Shaping a nanobody against a Panacea domain protein

The target, a Panacea domain-containing protein from Bacillaceae, has this sequence: MYEALMIAFYFINRSVPNTNESVTNLKLQKLLYYAQGFYIARHPNRELLFPDTIEAWVHGPVVPNVYRHFSNYKYHDIVEQHEVNIAPEDIEVLDMVWETFRNFSGKELERITHQEEPWLNARNNLAWHQYSNTPIDPYFIADYFEREYLGGV

Our starting binder is a 124-residue nanobody: DVQLVESGGGLVHPGGSLRLSCAASGRTSTTQAMGWFRQAPGKDREFVAAIKFLFGRTYYADSVQGRFTISRDNDKNSVYLQMNSLKPEDTAVYYCAASRLFIGVRDESKYDYWGRGTQVTVSS

The site is a mostly helical surface of the target. It includes aromatic residues such as Phe38, Phe101 and Tyr149, the charged Glu108, Arg111 and Glu148, and a loop running from Asn103 to Ser105. Every structure and binding effect here comes from computation, and none has been tested in the laboratory.

Numbering runs sequentially along each chain, without an antibody scheme. All swaps are in the nanobody's binding loops, CDR1, CDR2 and CDR3, and each candidate is built from and compared with the current lead. We begin with the starting nanobody in that role, although it has no reliable pose on the target.

The first candidate is K52H, which trades a long, positive lysine in CDR2 for a compact ring. With the pose uncertain, Lys52 has no assignable partners. The modelled interaction gets weaker. The binding mode remains unresolved, so contacts offer no explanation.

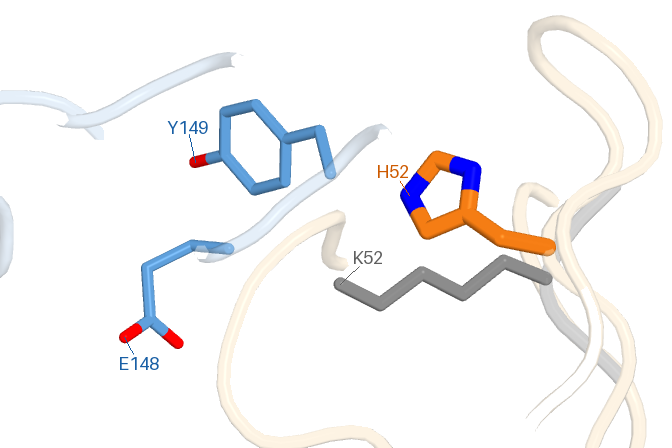
K52H near target Glu148 and Tyr149, with the old side chain gray, the new one orange and target residues blue. Each close-up shows one of several predicted models, with close polar atoms joined by dashes; the description keeps to bonds found in a majority of the models.

Next comes L54S, replacing a hydrophobic CDR2 leucine, also without known partners, with a small polar serine. Again the modelled interaction weakens. No dependable pose emerges, and we can only suspect that the lost nonpolar surface matters.

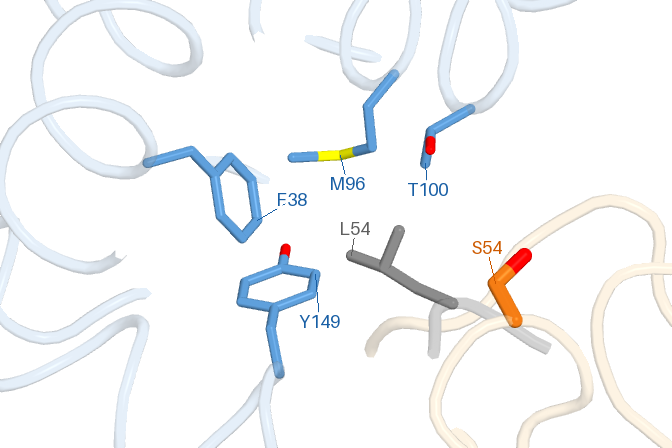
L54S near target Phe38, Met96, Thr100 and Tyr149.

Now take T30K in CDR1 with I103K in CDR3, adding positive charge where neither old residue has established contacts. The result is a weaker modelled interaction. The nanobody is still unplaced, and we cannot separate the effects of the two lysines.

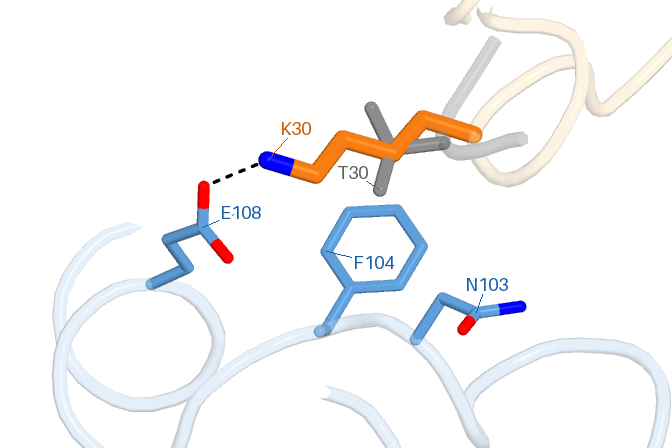
T30K near target Asn103, Phe104 and Glu108.

Another candidate combines K52R and F55E in CDR2 with R100Y in CDR3. What the original residues touch is unknown. Together the swaps weaken the modelled interaction. They shift the charge of both loops, but without a credible complex we cannot say which change matters.

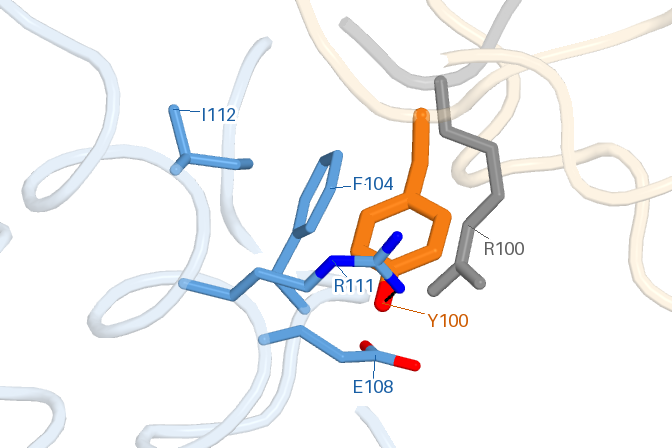
R100Y near target Phe104, Glu108, Arg111 and Ile112.

F102W enlarges an aromatic residue in CDR3 whose partners are likewise undefined. The modelled interaction comes out weaker. Extra ring surface does not settle the pose, and there are no contacts to tell us why.

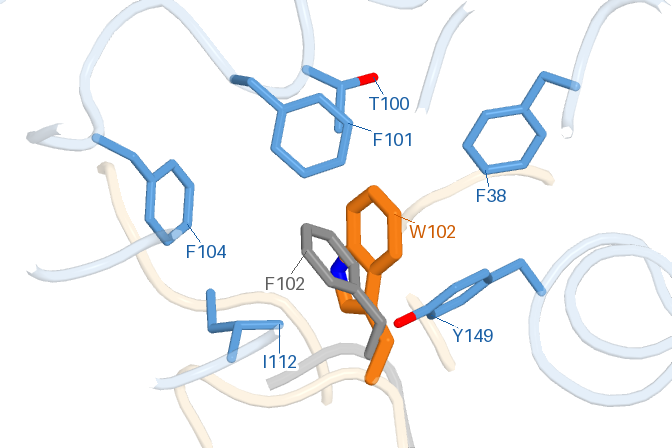
F102W among target Phe38, Thr100, Phe101, Phe104, Ile112 and Tyr149.

Back in CDR2, L54N and R57F make one position polar and another aromatic, with neither old side chain reliably placed. This pair gives a weaker modelled interaction. The pose stays uncertain, so the cause is open and the starting nanobody remains the current lead.

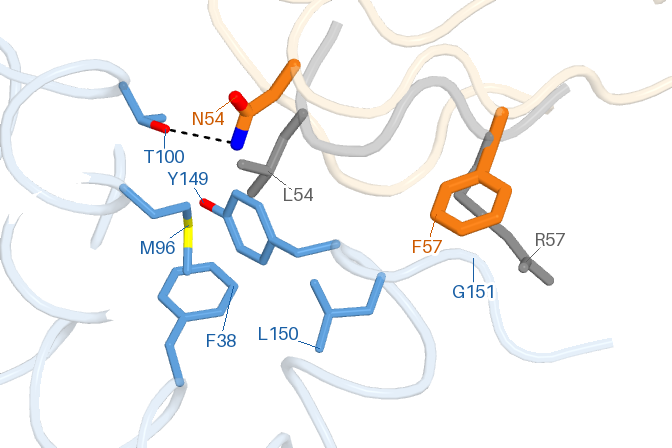
L54N and R57F near target Phe38, Tyr149, Leu150 and Gly151.

Consider S29N in CDR1 with R100Q in CDR3, which put neutral amides in place of residues with no defined contacts. The modelled interaction gets stronger, and this candidate becomes the current lead. We now have a credible pose. Asn29 rests against target Asn103 and hydrogen-bonds to it, while Gln100 lies against target Phe104 and hydrogen-bonds to target Arg111. An arginine so close to Arg111 would plausibly be repelled, whereas glutamine can accept a hydrogen bond from it. Still, the swaps come together, and neither can claim the gain alone.

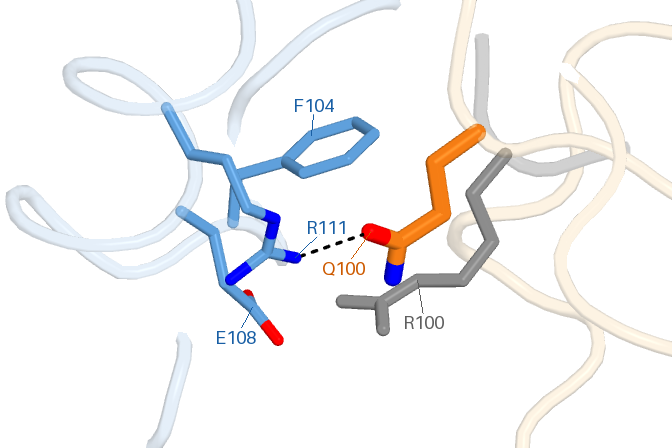
R100Q near target Phe104, Glu108 and Arg111.

On that background we try T30I and F102K. The binder's Thr30 sits against target Asn103 and Phe104, and its Phe102 against target Thr100, Phe101 and Tyr149. The modelled interaction becomes much weaker. The pose is no longer dependable. Placing lysine's charge among aromatic rings could be costly, though the isoleucine may also contribute.

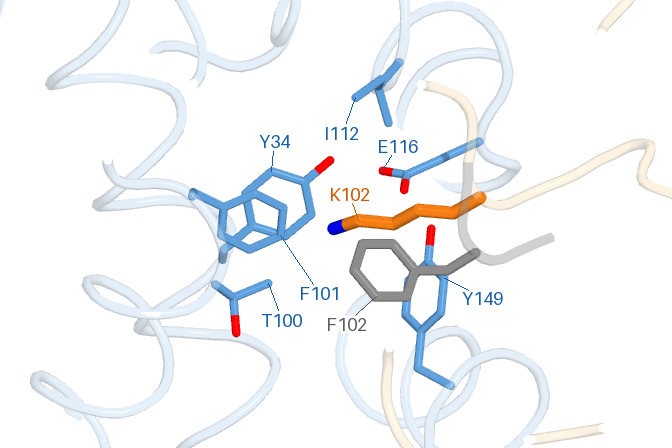
F102K among target Tyr34, Thr100, Phe101, Ile112, Glu116 and Tyr149.

R27M changes a CDR1 arginine that forms a salt bridge with target Glu108 and a hydrogen bond to the backbone of target Asn103. Here the modelled interaction weakens sharply. The nanobody loses its defined position. Methionine is long and flexible but can supply neither the charge nor the hydrogen-bond donor, which suggests that arginine's tip is an anchor.

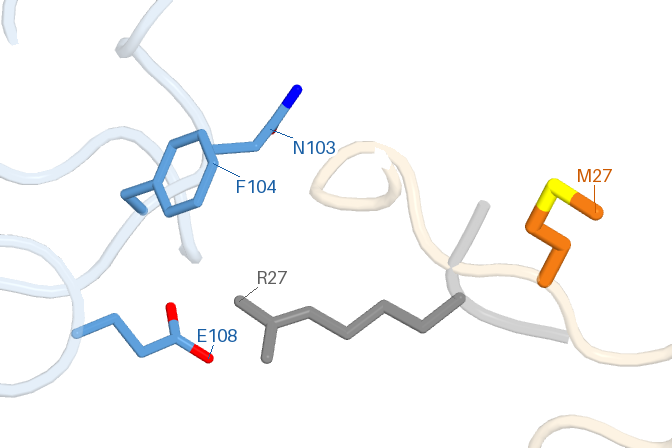
R27M near target Asn103, Phe104 and Glu108.

F102P and I103Y alter neighbours in CDR3. Phe102 contacts target Thr100, Phe101 and Tyr149, and Ile103 touches target Glu148. We get a weaker modelled interaction. Pro102 retains only Tyr149. Tyr103 hydrogen-bonds to the backbone of target Ile112 and lies against target Glu116 and Glu148, while the binder's Tyr59 reaches target Val153. These additions do not rescue the pair, perhaps because proline constrains the loop or the bulky tyrosine displaces it.

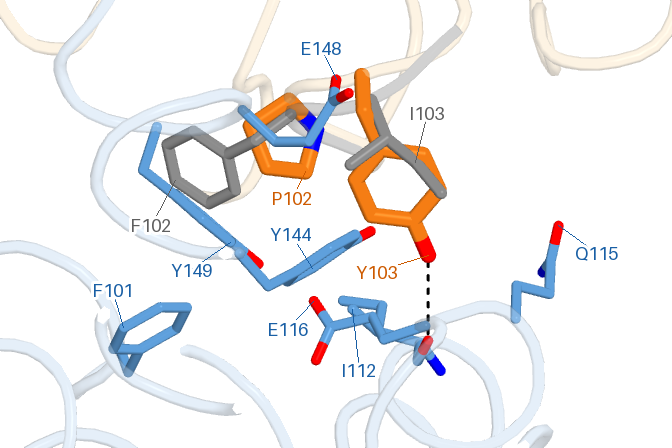
F102P and I103Y near target Phe101, Ile112, Glu116, Glu148 and Tyr149.

F102H, on its own, puts a smaller, polar ring where phenylalanine meets target Thr100, Phe101 and Tyr149. This swap strengthens the modelled interaction and joins the current lead. His102 stays against Tyr149 and hydrogen-bonds to its backbone. Nearby, the binder's Gln100 leaves target Phe104 and gains a hydrogen bond to target Glu108. Given the tryptophan, lysine and proline candidates, the position seems to suit a compact, flat ring, with some polarity welcome.

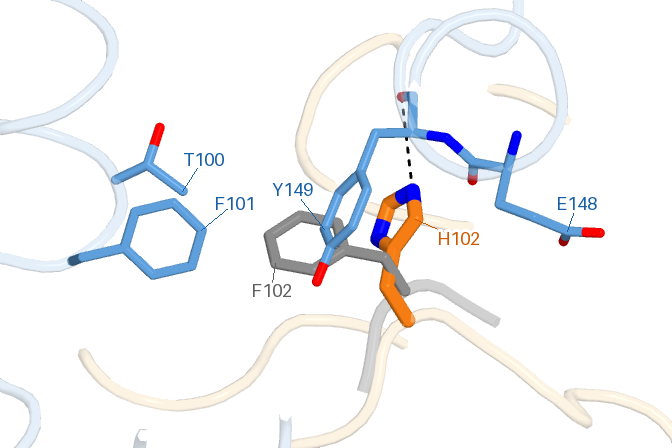
F102H near target Thr100, Phe101, Glu148 and Tyr149.

In CDR2, F55R replaces a phenylalanine that rests on target Tyr149 and Leu150. The modelled interaction grows stronger, so Arg55 is carried forward. It gives up Tyr149 but stays against Leu150 and hydrogen-bonds to that residue's backbone. Arginine probably suits this helix end because its stem offers nonpolar contact while its tip can reach an exposed carbonyl.

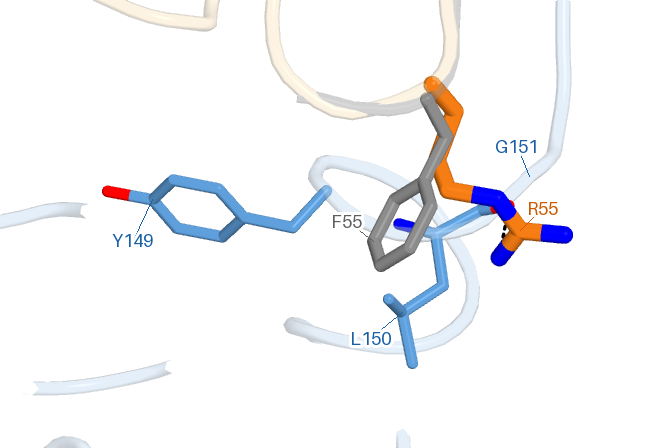
F55R near target Tyr149, Leu150 and Gly151.

Then come L54P and R55K. Leu54 nestles against target Phe38 and Tyr149, and Arg55 has the contacts with Leu150 we just saw. A far weaker modelled interaction follows. Pro54 makes no consistent contact, and Lys55 keeps the backbone hydrogen bond but loses the packing. The binder's Asp1 also ends up near the like-charged target Glu108. Losing leucine's hydrophobic fit is a likely cause, though it is not isolated here.

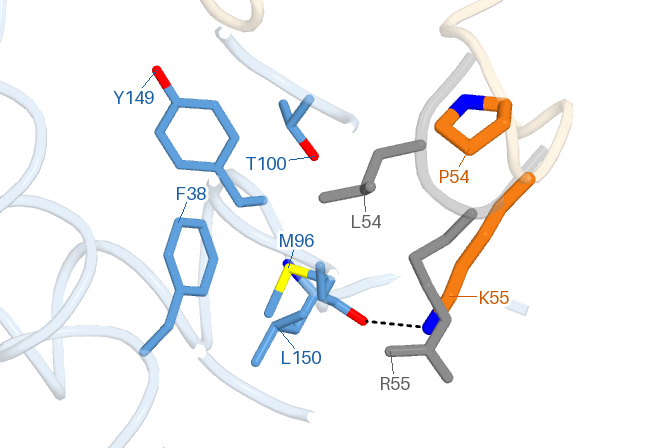
L54P and R55K near target Phe38, Met96, Thr100, Tyr149 and Leu150.

The next candidate brings together R57L, L101Y and I103S. In CDR2, Arg57 hydrogen-bonds to the backbone of target Gly151 and touches target Gly152 and Val153. In CDR3, Leu101 contacts target Ile112 and Gln115, and Ile103 contacts target Gln115 and Glu148. The modelled interaction is stronger, and all three swaps enter the current lead.

Leu57 now simply rests on Gly151. Tyr101 keeps leucine's partners and adds both packing and a hydrogen bond with target Arg111. Ser103 stays against Glu148 and hydrogen-bonds to target Tyr144. The new hydroxyl groups plausibly suit this partly polar face, but we cannot divide the credit among the swaps.

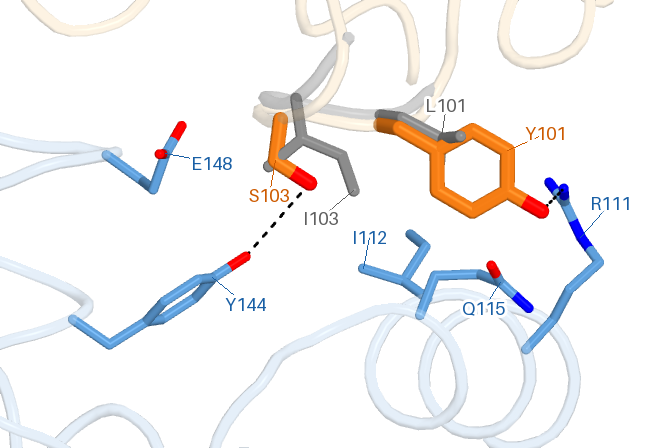
L101Y and I103S near target Arg111, Ile112, Gln115, Tyr144 and Glu148.

L54E introduces a negative charge where leucine meets target Phe38 and Tyr149. The modelled interaction gets far weaker. No reliable pose survives. A carboxylate would probably have to shed water against these rings with little in return.

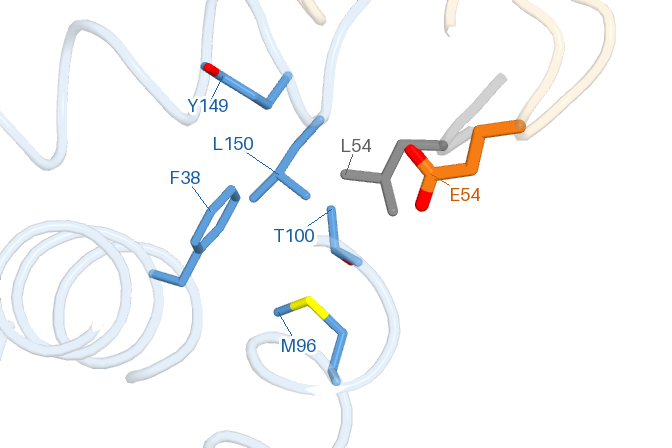
L54E near target Phe38, Met96, Thr100, Tyr149 and Leu150.

With R27H, histidine replaces the arginine that links to target Glu108 and the Asn103 backbone. The swap weakens the modelled interaction. His27 has no persistent partner on the target. Being shorter and mostly neutral, it probably cannot reproduce arginine's reach or salt bridge.

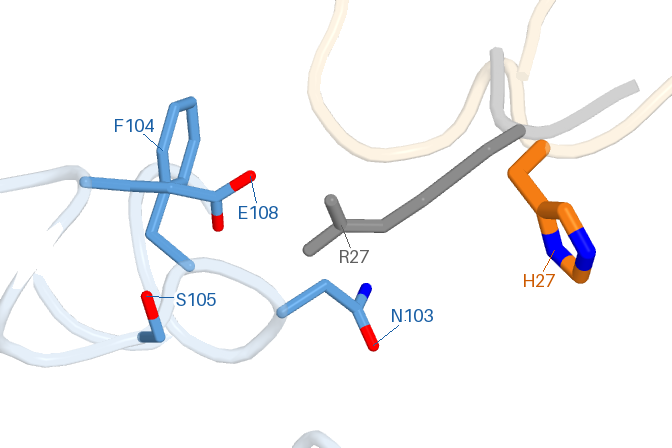
R27H near target Asn103, Phe104, Ser105 and Glu108.

R27S changes that same arginine, this time alongside Y101K, which replaces the tyrosine lying against target Arg111, Ile112 and Gln115. The modelled interaction is much weaker for it. The pose becomes uncertain. Serine lacks arginine's length and charge, and lysine would bring a positive charge close to Arg111, so either could be responsible.

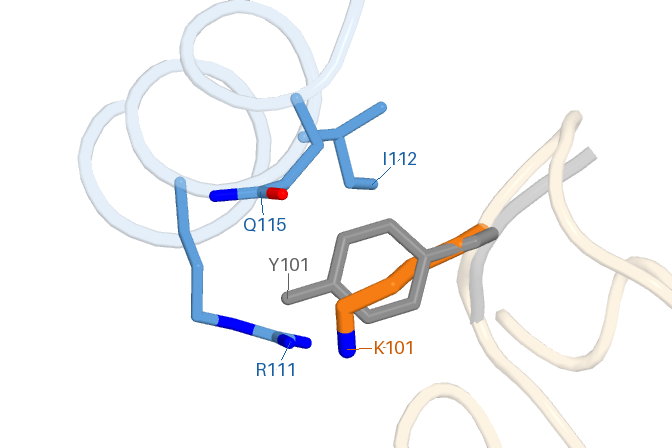
Y101K, laid onto the earlier design's pose, near target Arg111, Ile112 and Gln115.

L54R places a long, positive side chain at leucine's contact with target Phe38 and Tyr149. The modelled interaction weakens greatly. Arg54 does form hydrogen bonds, to target Thr100 and the Tyr149 backbone, but the aromatic packing is gone and the binder's Leu57 leaves target Gly151. As with the other replacements here, polarity or altered shape seems a poor exchange for leucine's hydrophobic fit.

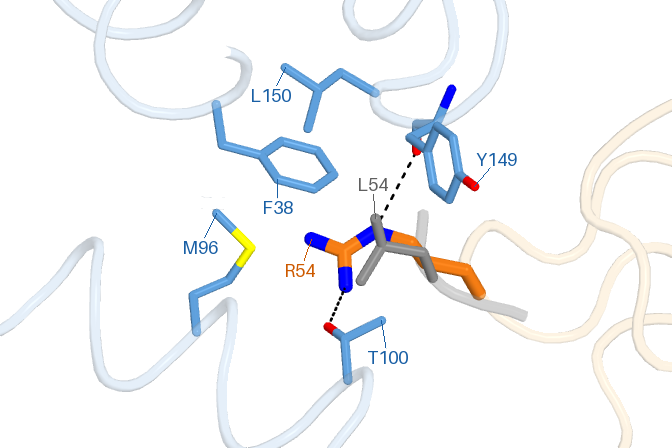
L54R near target Phe38, Met96, Thr100, Tyr149 and Leu150.

The best design overall therefore carries S29N, F55R, R57L, R100Q, L101Y, F102H and I103S. Its modelled interaction is far stronger than the starting nanobody's, and its predicted interface is well defined. Here is its sequence: DVQLVESGGGLVHPGGSLRLSCAASGRTNTTQAMGWFRQAPGKDREFVAAIKFLRGLTYYADSVQGRFTISRDNDKNSVYLQMNSLKPEDTAVYYCAASQYHSGVRDESKYDYWGRGTQVTVSS

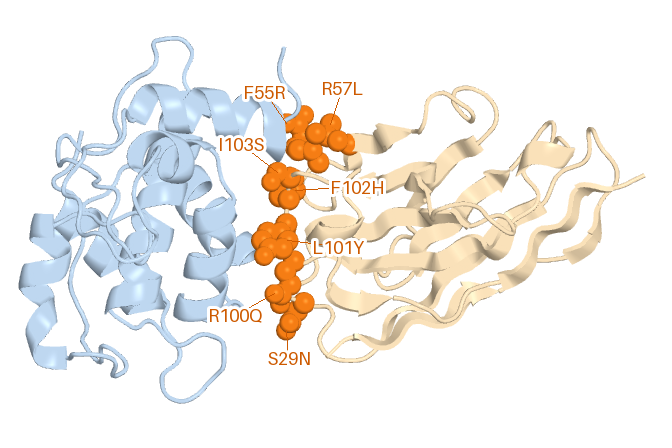
The final complex, with the target pale blue, the binder pale orange and side chains that differ from the start as orange spheres.

So what does this target want? In CDR1, the predictions favor Arg27, long and positive enough to link target Glu108 with the Asn103 backbone. Beside it, the binder's Asn29, Thr30 and Gln32 cover target Asn103 and Phe104. In CDR2, they favor hydrophobic Leu54 against target Phe38 and Tyr149, and Arg55 to combine packing with a backbone hydrogen bond at target Leu150. The binder's original Lys52 forms a salt bridge with target Glu148.

In CDR3, the predictions favor neutral side chains that can hydrogen-bond: Gln100 at target Glu108 and Arg111, Tyr101 along target Arg111, Ile112 and Gln115, and Ser103 at target Tyr144. Each arrives with other swaps, so its individual value is less certain. His102 is supported by a single swap, although in the final model it keeps only its packing against target Tyr149. Further along, the binder's unchanged Lys110 hydrogen-bonds to target Gln115, and its Asp112 pairs with target Arg111.

The predictions argue most clearly against losing the binder's Arg27 or putting a polar or charged residue at its position 54. They also disfavor a larger ring at 102 and, more tentatively, lysine at 101 or 102. Extra hydrogen bonds look useful when the underlying packing survives.